Researcher: The target is a glutaredoxin family protein from Chloroflexota: MPEVILYRQAACAACGPVERFLRERGVPFVSKDIGADPQALEEFVRLGYLSTPVTVIDGTPVPGFQPKRLAQLLQRAAEREGG

The starting nanobody, numbered sequentially along its chain, is: QVQLQESGGGLVQAGGSLRLSCAASGSGLEIEFWGWYRQAPGKEREFVAGIFITGTTTYADSVKGRFTISRDNAKNTVYLQMNSLKPEDTAVYYCAVWSLSLNPSVGGGNELIFYWGQGTQVTVSS

Structure prediction before any mutation:
Amino acid sequence: MPEVILYRQAACAACGPVERFLRERGVPFVSKDIGADPQALEEFVRLGYLSTPVTVIDGTPVPGFQPKRLAQLLQRAAEREGG
Amino acid sequence: QVQLQESGGGLVQAGGSLRLSCAASGSGLEIEFWGWYRQAPGKEREFVAGIFITGTTTYADSVKGRFTISRDNAKNTVYLQMNSLKPEDTAVYYCAVWSLSLNPSVGGGNELIFYWGQGTQVTVSS
């Protein structure tokens, strides 16, 4: 099972679409709110991105809502787990 | 709402030093993170250095040991001391912040807003 972390905040237009994409595929994830949690902000800043959402799948960040890239990384993680 | 003004850029020979400044102005300044980013022609913008409200600093590997970030809270100003400059450091340097905003029209929750300045050119000649 891949480690999936979603960095988000309240005012985040693309965060809902990412959450829906993951839930529709039965992918568990940890949600981290950078506006409410100073540790989450530090983690997010160290990734080098300038807006939420950023989805990190097994350490690989995906900024914004990129369904093809998300699917790619989730498939790759499933293959590693199976192998 | 937050305005950032960078200064201190210029032309310097390799091995030299420059000190960049970034002054913040505006209402309700609750800056949680100050950062310096840079962008060379034809390249993506990259992180250089940052300082959190806690005082914790972080640096890109390419500048560790050569660059030092510091801040003066009384002046709402952050500094980047750049030593041992190399031609590869040539870029436009941008100051940026994550600022906390308590805006009642978004439900009264904390909202972090990212602002950046117009940039200052640093050119390092060989």

Modeller: All structures and binding outcomes here are computed predictions, not measurements.

Researcher: The first step is Phe114→Asn in the binder's CDR3, where the phenylalanine rests against target Leu50. How does that affect the favourability of binding?

Modeller: It goes up in the prediction, making this the baseline. Asn114 hydrogen-bonds to the backbone of Leu50, and the binder's Tyr37 and Phe47 gain contacts, though some packing is lost elsewhere. A polar group probably suits this loop's available backbone.

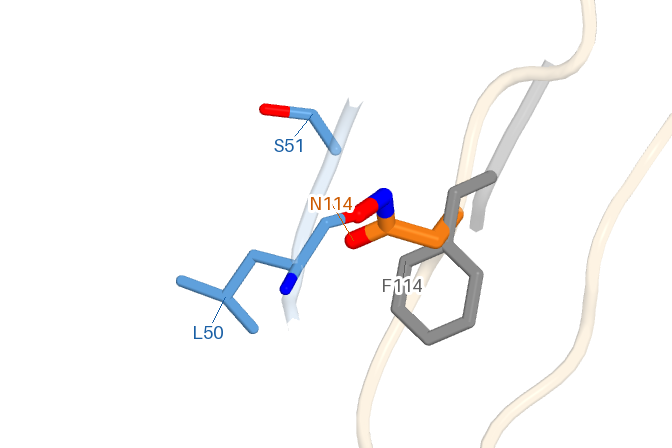
Phe114→Asn beside Leu50 and Ser51, with the old side chain gray, the new one orange and target residues blue. In every panel, a dashed line is a polar contact in that particular model; the text goes by what most predictions agree on, which may be fewer bonds.

Researcher: Phe52 in CDR2 lies against the target's Leu41 and Glu42. Tell me whether Phe52→Leu improves affinity.

Modeller: No, predicted affinity drops, so Phe52 stays. Leucine reaches the same residues, but may cover that helix less well than a flat ring.

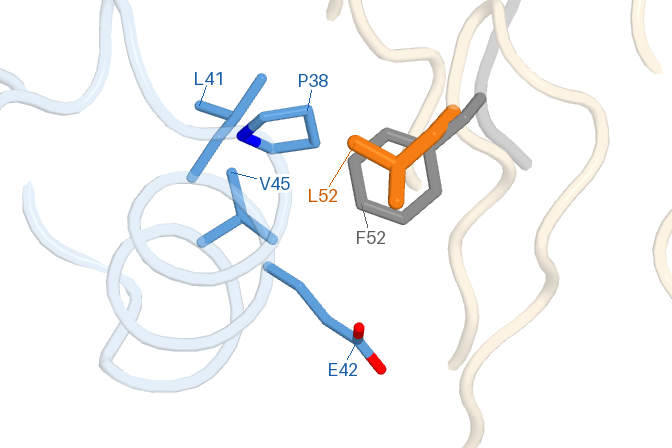
Phe52→Leu with target Pro38, Leu41, Glu42 and Val45.

Researcher: Tyr59 in CDR2 hydrogen-bonds through its backbone to target Arg46, while Trp98 in CDR3 covers target Phe44 and Val45. What affinity change is expected for Tyr59→Phe with Trp98→Ser?

Modeller: A large predicted decrease, and both are discarded. No reliable binding pose emerges. I suspect serine is too small for that hydrophobic patch, but the changes aren't separated here.

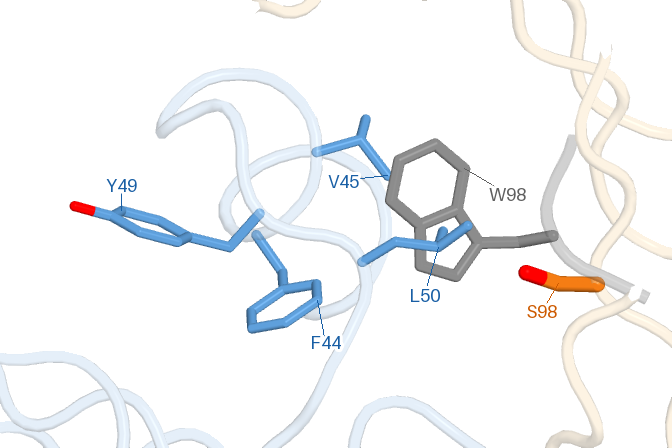
Trp98→Ser with target Phe44, Val45, Tyr49 and Leu50.

Researcher: Leu112 in CDR3 touches the target's Ile34, Gly35 and Leu41, and its backbone bonds to Gln9. Is the Leu112→Tyr variant a stronger binder?

Modeller: No, it's predicted to bind about as well, so the baseline stands. Tyrosine keeps those contacts, and binder Asn110 gains a hydrogen bond to Gly35's backbone. The site seems to accept a ring without rewarding it.

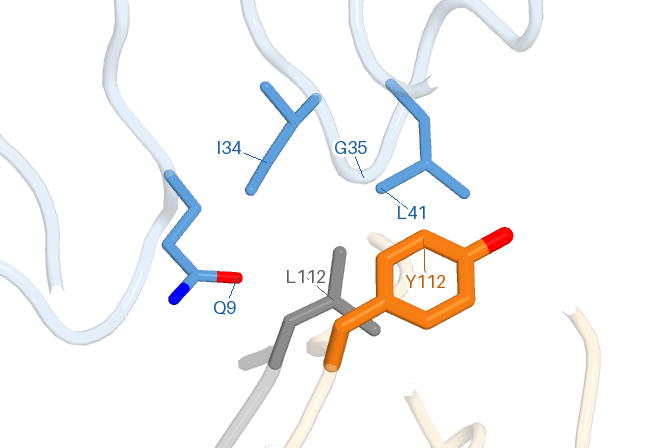
Leu112→Tyr with target Gln9, Ile34, Gly35 and Leu41.

Researcher: In CDR1, Glu32 grazes target Leu41 and Phe33 sits on target Val45. Is Glu32→Ile with Phe33→Ile an improvement?

Modeller: No, a large regression in the prediction, and neither is kept. The complex has no convincing arrangement. Losing the ring over Val45 could be responsible, as could placing branched residues side by side in the loop.

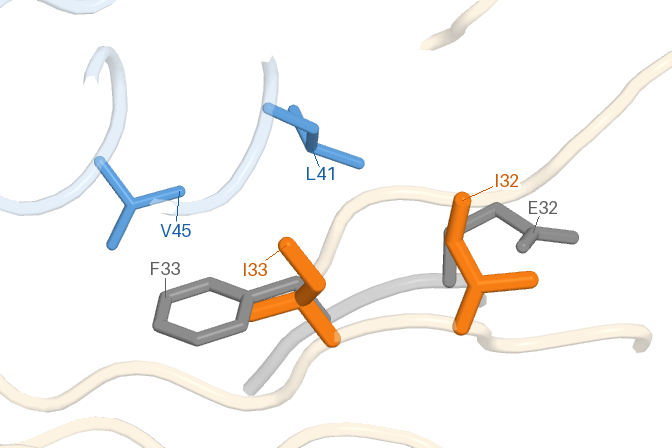
Glu32→Ile and Phe33→Ile with target Leu41 and Val45.

Researcher: Now Tyr59→Phe is paired with Gly109→Asn in CDR3. Tyr59 has its backbone bond to target Arg46, and Gly109 has no steady contact. What happens to the favourability of binding?

Modeller: It's essentially unaffected in the model, so the baseline holds. Phe59 keeps the bond, which needs no hydroxyl, and Asn109 touches target Ala10. That points to Trp98→Ser as the likelier cause of the earlier loss.

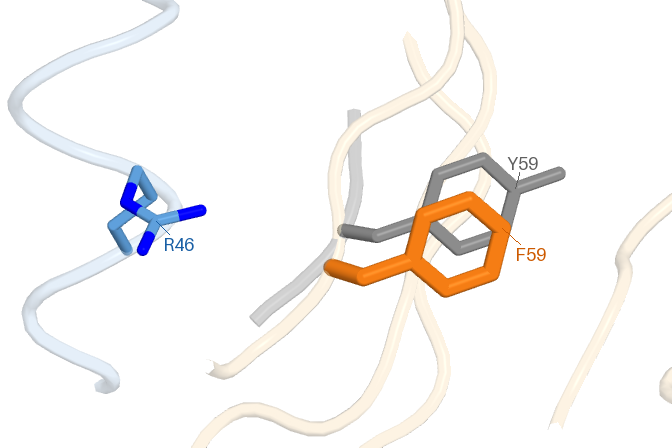
Tyr59→Phe beside target Arg46.

Researcher: Does Phe33→Pro, replacing the ring on target Val45, improve affinity?

Modeller: No, predicted affinity drops sharply, and Phe33 stays. Again there is no dependable pose. Proline removes the aromatic surface and constrains the backbone, and either might disrupt the fit.

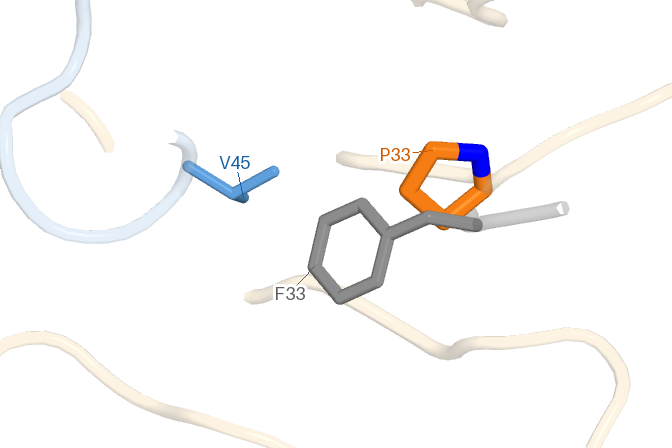
Phe33→Pro beside target Val45.

Researcher: Thr56 in CDR2 makes no lasting contact with the target. What affinity change is expected for Thr56→Arg?

Modeller: A predicted increase, and Arg56 joins the baseline. It forms a salt bridge with target Glu42. The long, positive side chain apparently reaches an acidic partner that threonine leaves unused.

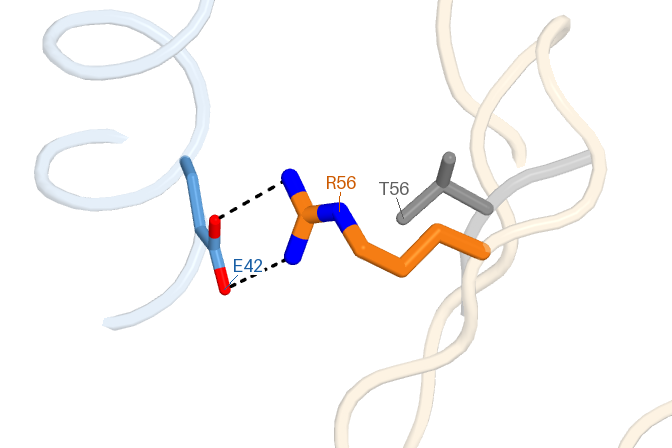
Thr56→Arg beside target Glu42.

Researcher: Neither Gly109 nor Ile113 in CDR3 touches the target consistently. Is the variant with Gly109→Glu and Ile113→Asp a stronger binder?

Modeller: Yes, stronger by prediction, and both carry forward. Neither new residue makes a steady contact, although binder Asn110 now lies against target Gly35. The contacts don't really explain the gain or show which change matters.

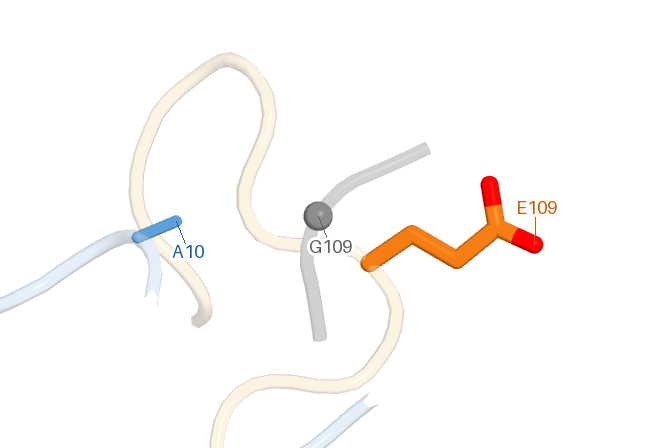
Gly109→Glu near target Ala10.

Researcher: Phe33 rests on target Val45, and Phe52 on target Glu42. Do Phe33→Tyr and Phe52→Tyr together represent an improvement?

Modeller: No, a large predicted regression, so both phenylalanines stay. The rings keep their partners, but binder Thr58 loses its hydrogen bond to target Arg46. One or both added hydroxyls may nudge the binder out of position.

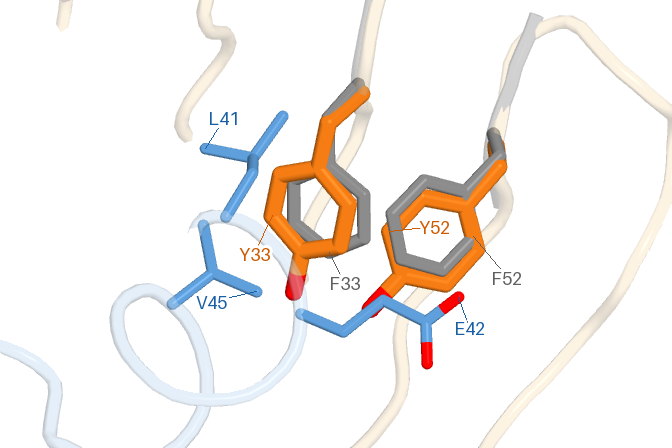
Phe33→Tyr and Phe52→Tyr with target Leu41, Glu42 and Val45.

Researcher: In CDR3, Ser105 brushes target Ala11 and Asn110 lies against target Gly35. How do Ser105→Phe and Asn110→Tyr affect the favourability of binding?

Modeller: It goes down in the model, and the pair is dropped. Phe105 finds no steady partner, Tyr110 stays on Gly35, and binder Glu109 meets target Ala10. Perhaps these loops offer little room to bury rings, though the contacts leave the cause unclear.

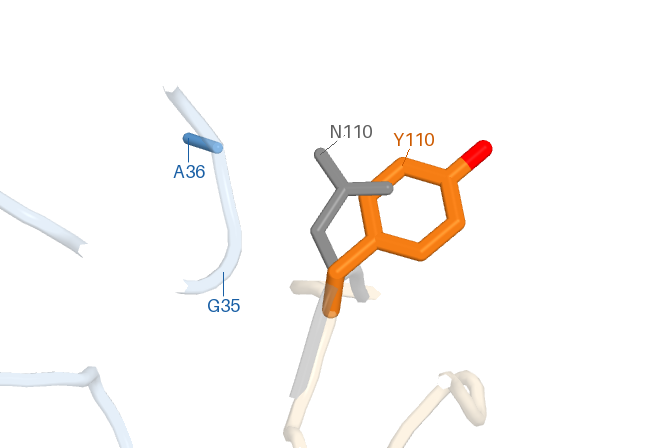
Asn110→Tyr with target Gly35 and Ala36.

Researcher: With Arg56 in the baseline, Phe52 sits against target Glu42. Tell me whether Phe52→Leu improves affinity in this setting.

Modeller: No, computed affinity drops again, and the baseline stands. Leu52 still touches Glu42, and Arg56 now presses against it too. That extra contact seems not to make up for the ring.

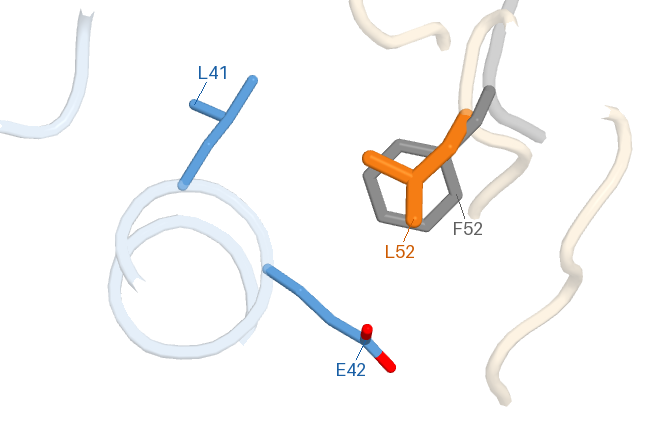
Phe52→Leu with target Leu41 and Glu42.

Researcher: Thr58 in CDR2 hydrogen-bonds to target Arg46, and Asn114 to the backbone of target Leu50. What affinity change is expected for Thr58→Ser with Asn114→Lys?

Modeller: A steep predicted decrease, so neither stays. Ser58 keeps its bond. Lys114 lies along Leu50 and target Ser51, bonding to Ser51 instead, while binder Leu112 loses target Ile34. Positive charge may sit poorly here, or threonine's methyl group may matter.

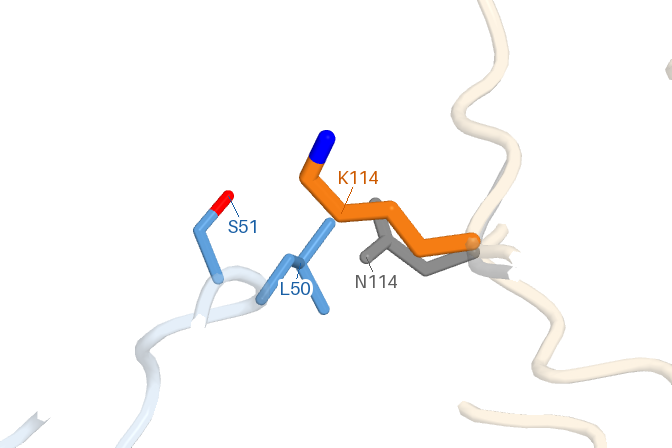
Asn114→Lys with target Leu50 and Ser51.

Researcher: Gly107 in CDR3 only skims target Ala10, and Asn114 has its bond to target Leu50. Is the variant with Gly107→Ala and Asn114→Tyr a stronger binder?

Modeller: Yes, it's predicted to be stronger and becomes the baseline. Tyr114 covers Leu50 and Ser51, while binder Trp98 now contacts Leu50 and takes over bonding to its backbone. Having both packing and that bond plausibly helps. Ala107 has no steady contact but could shape the loop, so neither change gets sole credit.

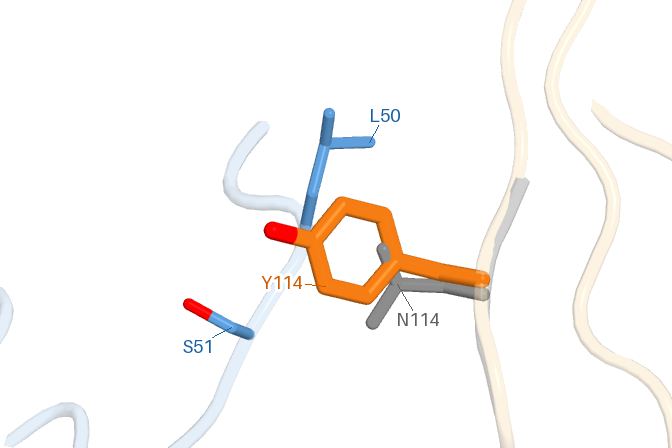
Asn114→Tyr with target Leu50 and Ser51.

Researcher: Arg56 pairs with target Glu42, and Ala96 in CDR3 lightly touches target Leu50. Is Arg56→Ser with Ala96→Gly an improvement?

Modeller: No, a major regression in the model, and both are rejected. Neither new residue holds a contact. The salt bridge disappears, and Trp98 shifts toward target Ile34 and Ser51, losing Val45 and its bond to Leu50. Both disruptions probably contribute.

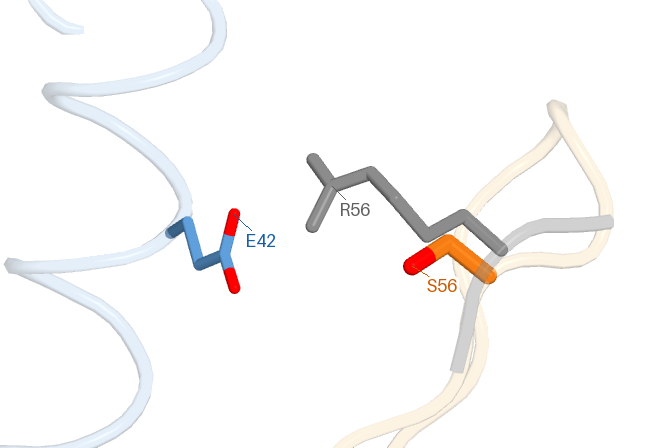
Arg56→Ser near target Glu42.

Researcher: Trp98 spans the target's Phe44, Val45 and Leu50 and bonds to Leu50's backbone. How does Trp98→Tyr affect the favourability of binding?

Modeller: It's predicted to be about the same, so Trp98 remains. Tyrosine reproduces all those contacts, and binder Glu111 gains a bond to target Ala11's backbone. An aromatic residue that can donate a hydrogen bond seems sufficient.

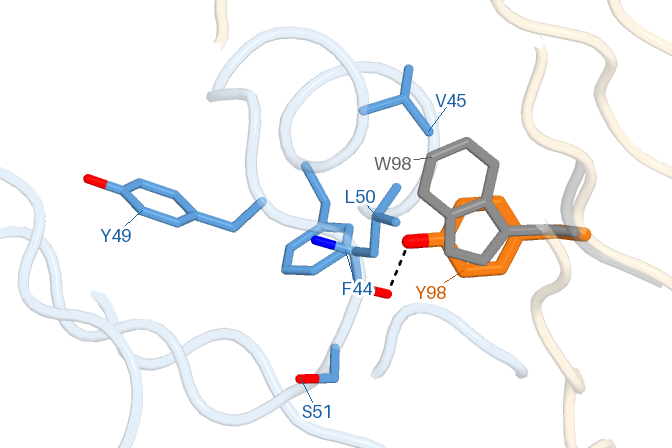
Trp98→Tyr with target Phe44, Val45, Tyr49, Leu50 and Ser51.

Researcher: Does Thr58→Gly, at the residue that hydrogen-bonds to target Arg46, improve affinity?

Modeller: No, predicted affinity falls a long way, and Thr58 stays. Glycine hardly reaches Arg46. The lost bond is a likely cause, and extra backbone flexibility may add to it.

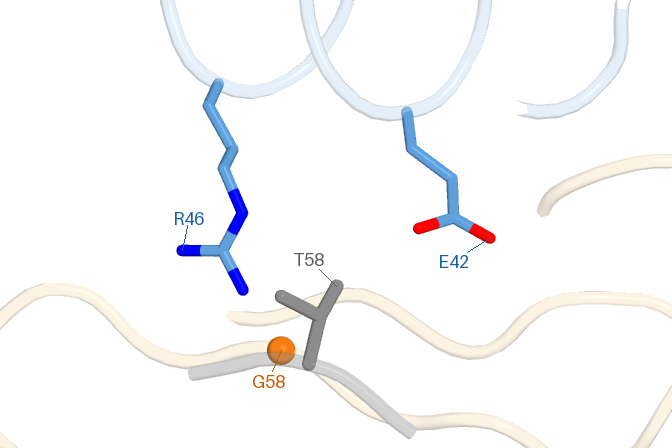
Thr58→Gly with target Glu42 and Arg46.

Researcher: Thr58 bonds to target Arg46, and Tyr114 covers target Leu50 and Ser51. What affinity change is expected for Thr58→Val with Tyr114→Arg?

Modeller: A large decrease is predicted, leaving the baseline unchanged. Valine, lacking a hydroxyl, gives up the Arg46 bond and touches target Glu42. Arg114 bonds to Leu50's backbone and Ser51, but the binder's Tyr37, Trp98 and Asn110 lose their bonds to the target backbone. As with lysine, position 58 changes too, so I can't single out the charge.

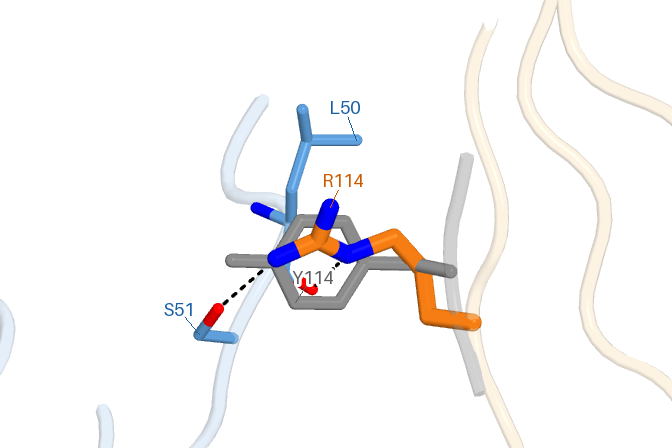
Tyr114→Arg with target Leu50 and Ser51.

Researcher: Phe52 lies on target Glu42, and Tyr114 on target Leu50 and Ser51. Is the variant with Phe52→Leu and Tyr114→Phe a stronger binder?

Modeller: No, it's weaker in the prediction, and neither is kept. Leu52 touches Leu41 and Glu42, Phe114 holds only Leu50, and Trp98 loses Val45 and its bond to Leu50. Phe52→Leu is already unfavourable alone, so the value of Tyr114's hydroxyl remains uncertain.

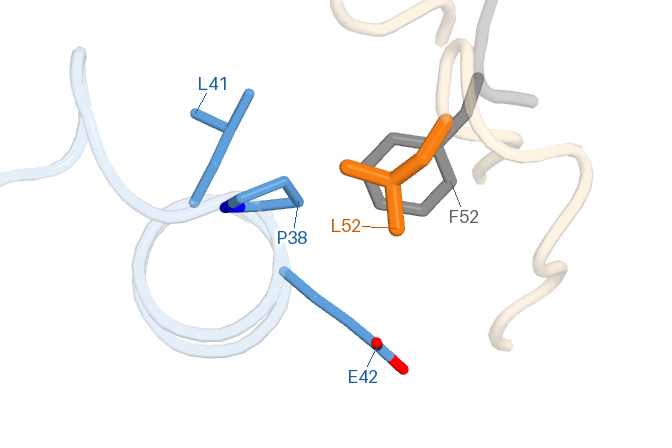
Phe52→Leu with target Pro38, Leu41 and Glu42.

Researcher: Which design comes out best overall?

Modeller: The one carrying Thr56→Arg, Gly107→Ala, Gly109→Glu, Ile113→Asp and Phe114→Tyr. Its predicted binding is far better than the starting design's, with moderate confidence in the interface. Its sequence is: QVQLQESGGGLVQAGGSLRLSCAASGSGLEIEFWGWYRQAPGKEREFVAGIFITGRTTYADSVKGRFTISRDNAKNTVYLQMNSLKPEDTAVYYCAVWSLSLNPSVAGENELDYYWGQGTQVTVSS

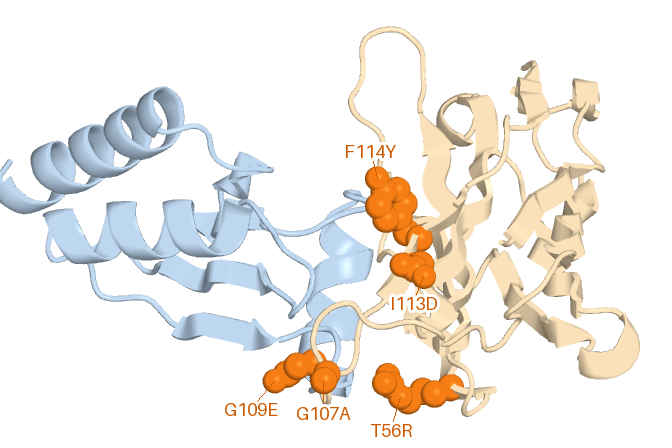
The final complex, with the target pale blue, the binder pale orange and side chains that differ from the start as orange spheres.

Researcher: What does this target want from a binder?

Modeller: The predictions favour aromatic cover for its helix and the adjoining loop: phenylalanine at binder position 33 over Val45, phenylalanine at 52 against Glu42, and tryptophan or tyrosine at 98 across Phe44, Val45 and Leu50. The helix's charged residues suit polar partners, with Arg56 pairing with Glu42, and Thr58 and the backbone of residue 59 bonding to Arg46.

At binder position 114, they favour an uncharged side chain with a polar group, with tyrosine in the best design. Leucine or tyrosine at 112 fits against the target's Ile34, Gly35 and Leu41. The binder's framework residues Tyr37, Arg45, Phe47 and Trp116 complete the contact from Val45 to Leu50. Its acidic residues at 109 and 113 are favoured as a pair for unclear reasons, even though Glu109 ends up near the target's like-charged Asp33.

The predictions argue against proline at 33, leucine at 52 and glycine at 58. On evidence from paired changes only, they also discourage shrinking 56 or 98 to serine, tyrosines at both 33 and 52, rings at both 105 and 110, and positive charge at 114.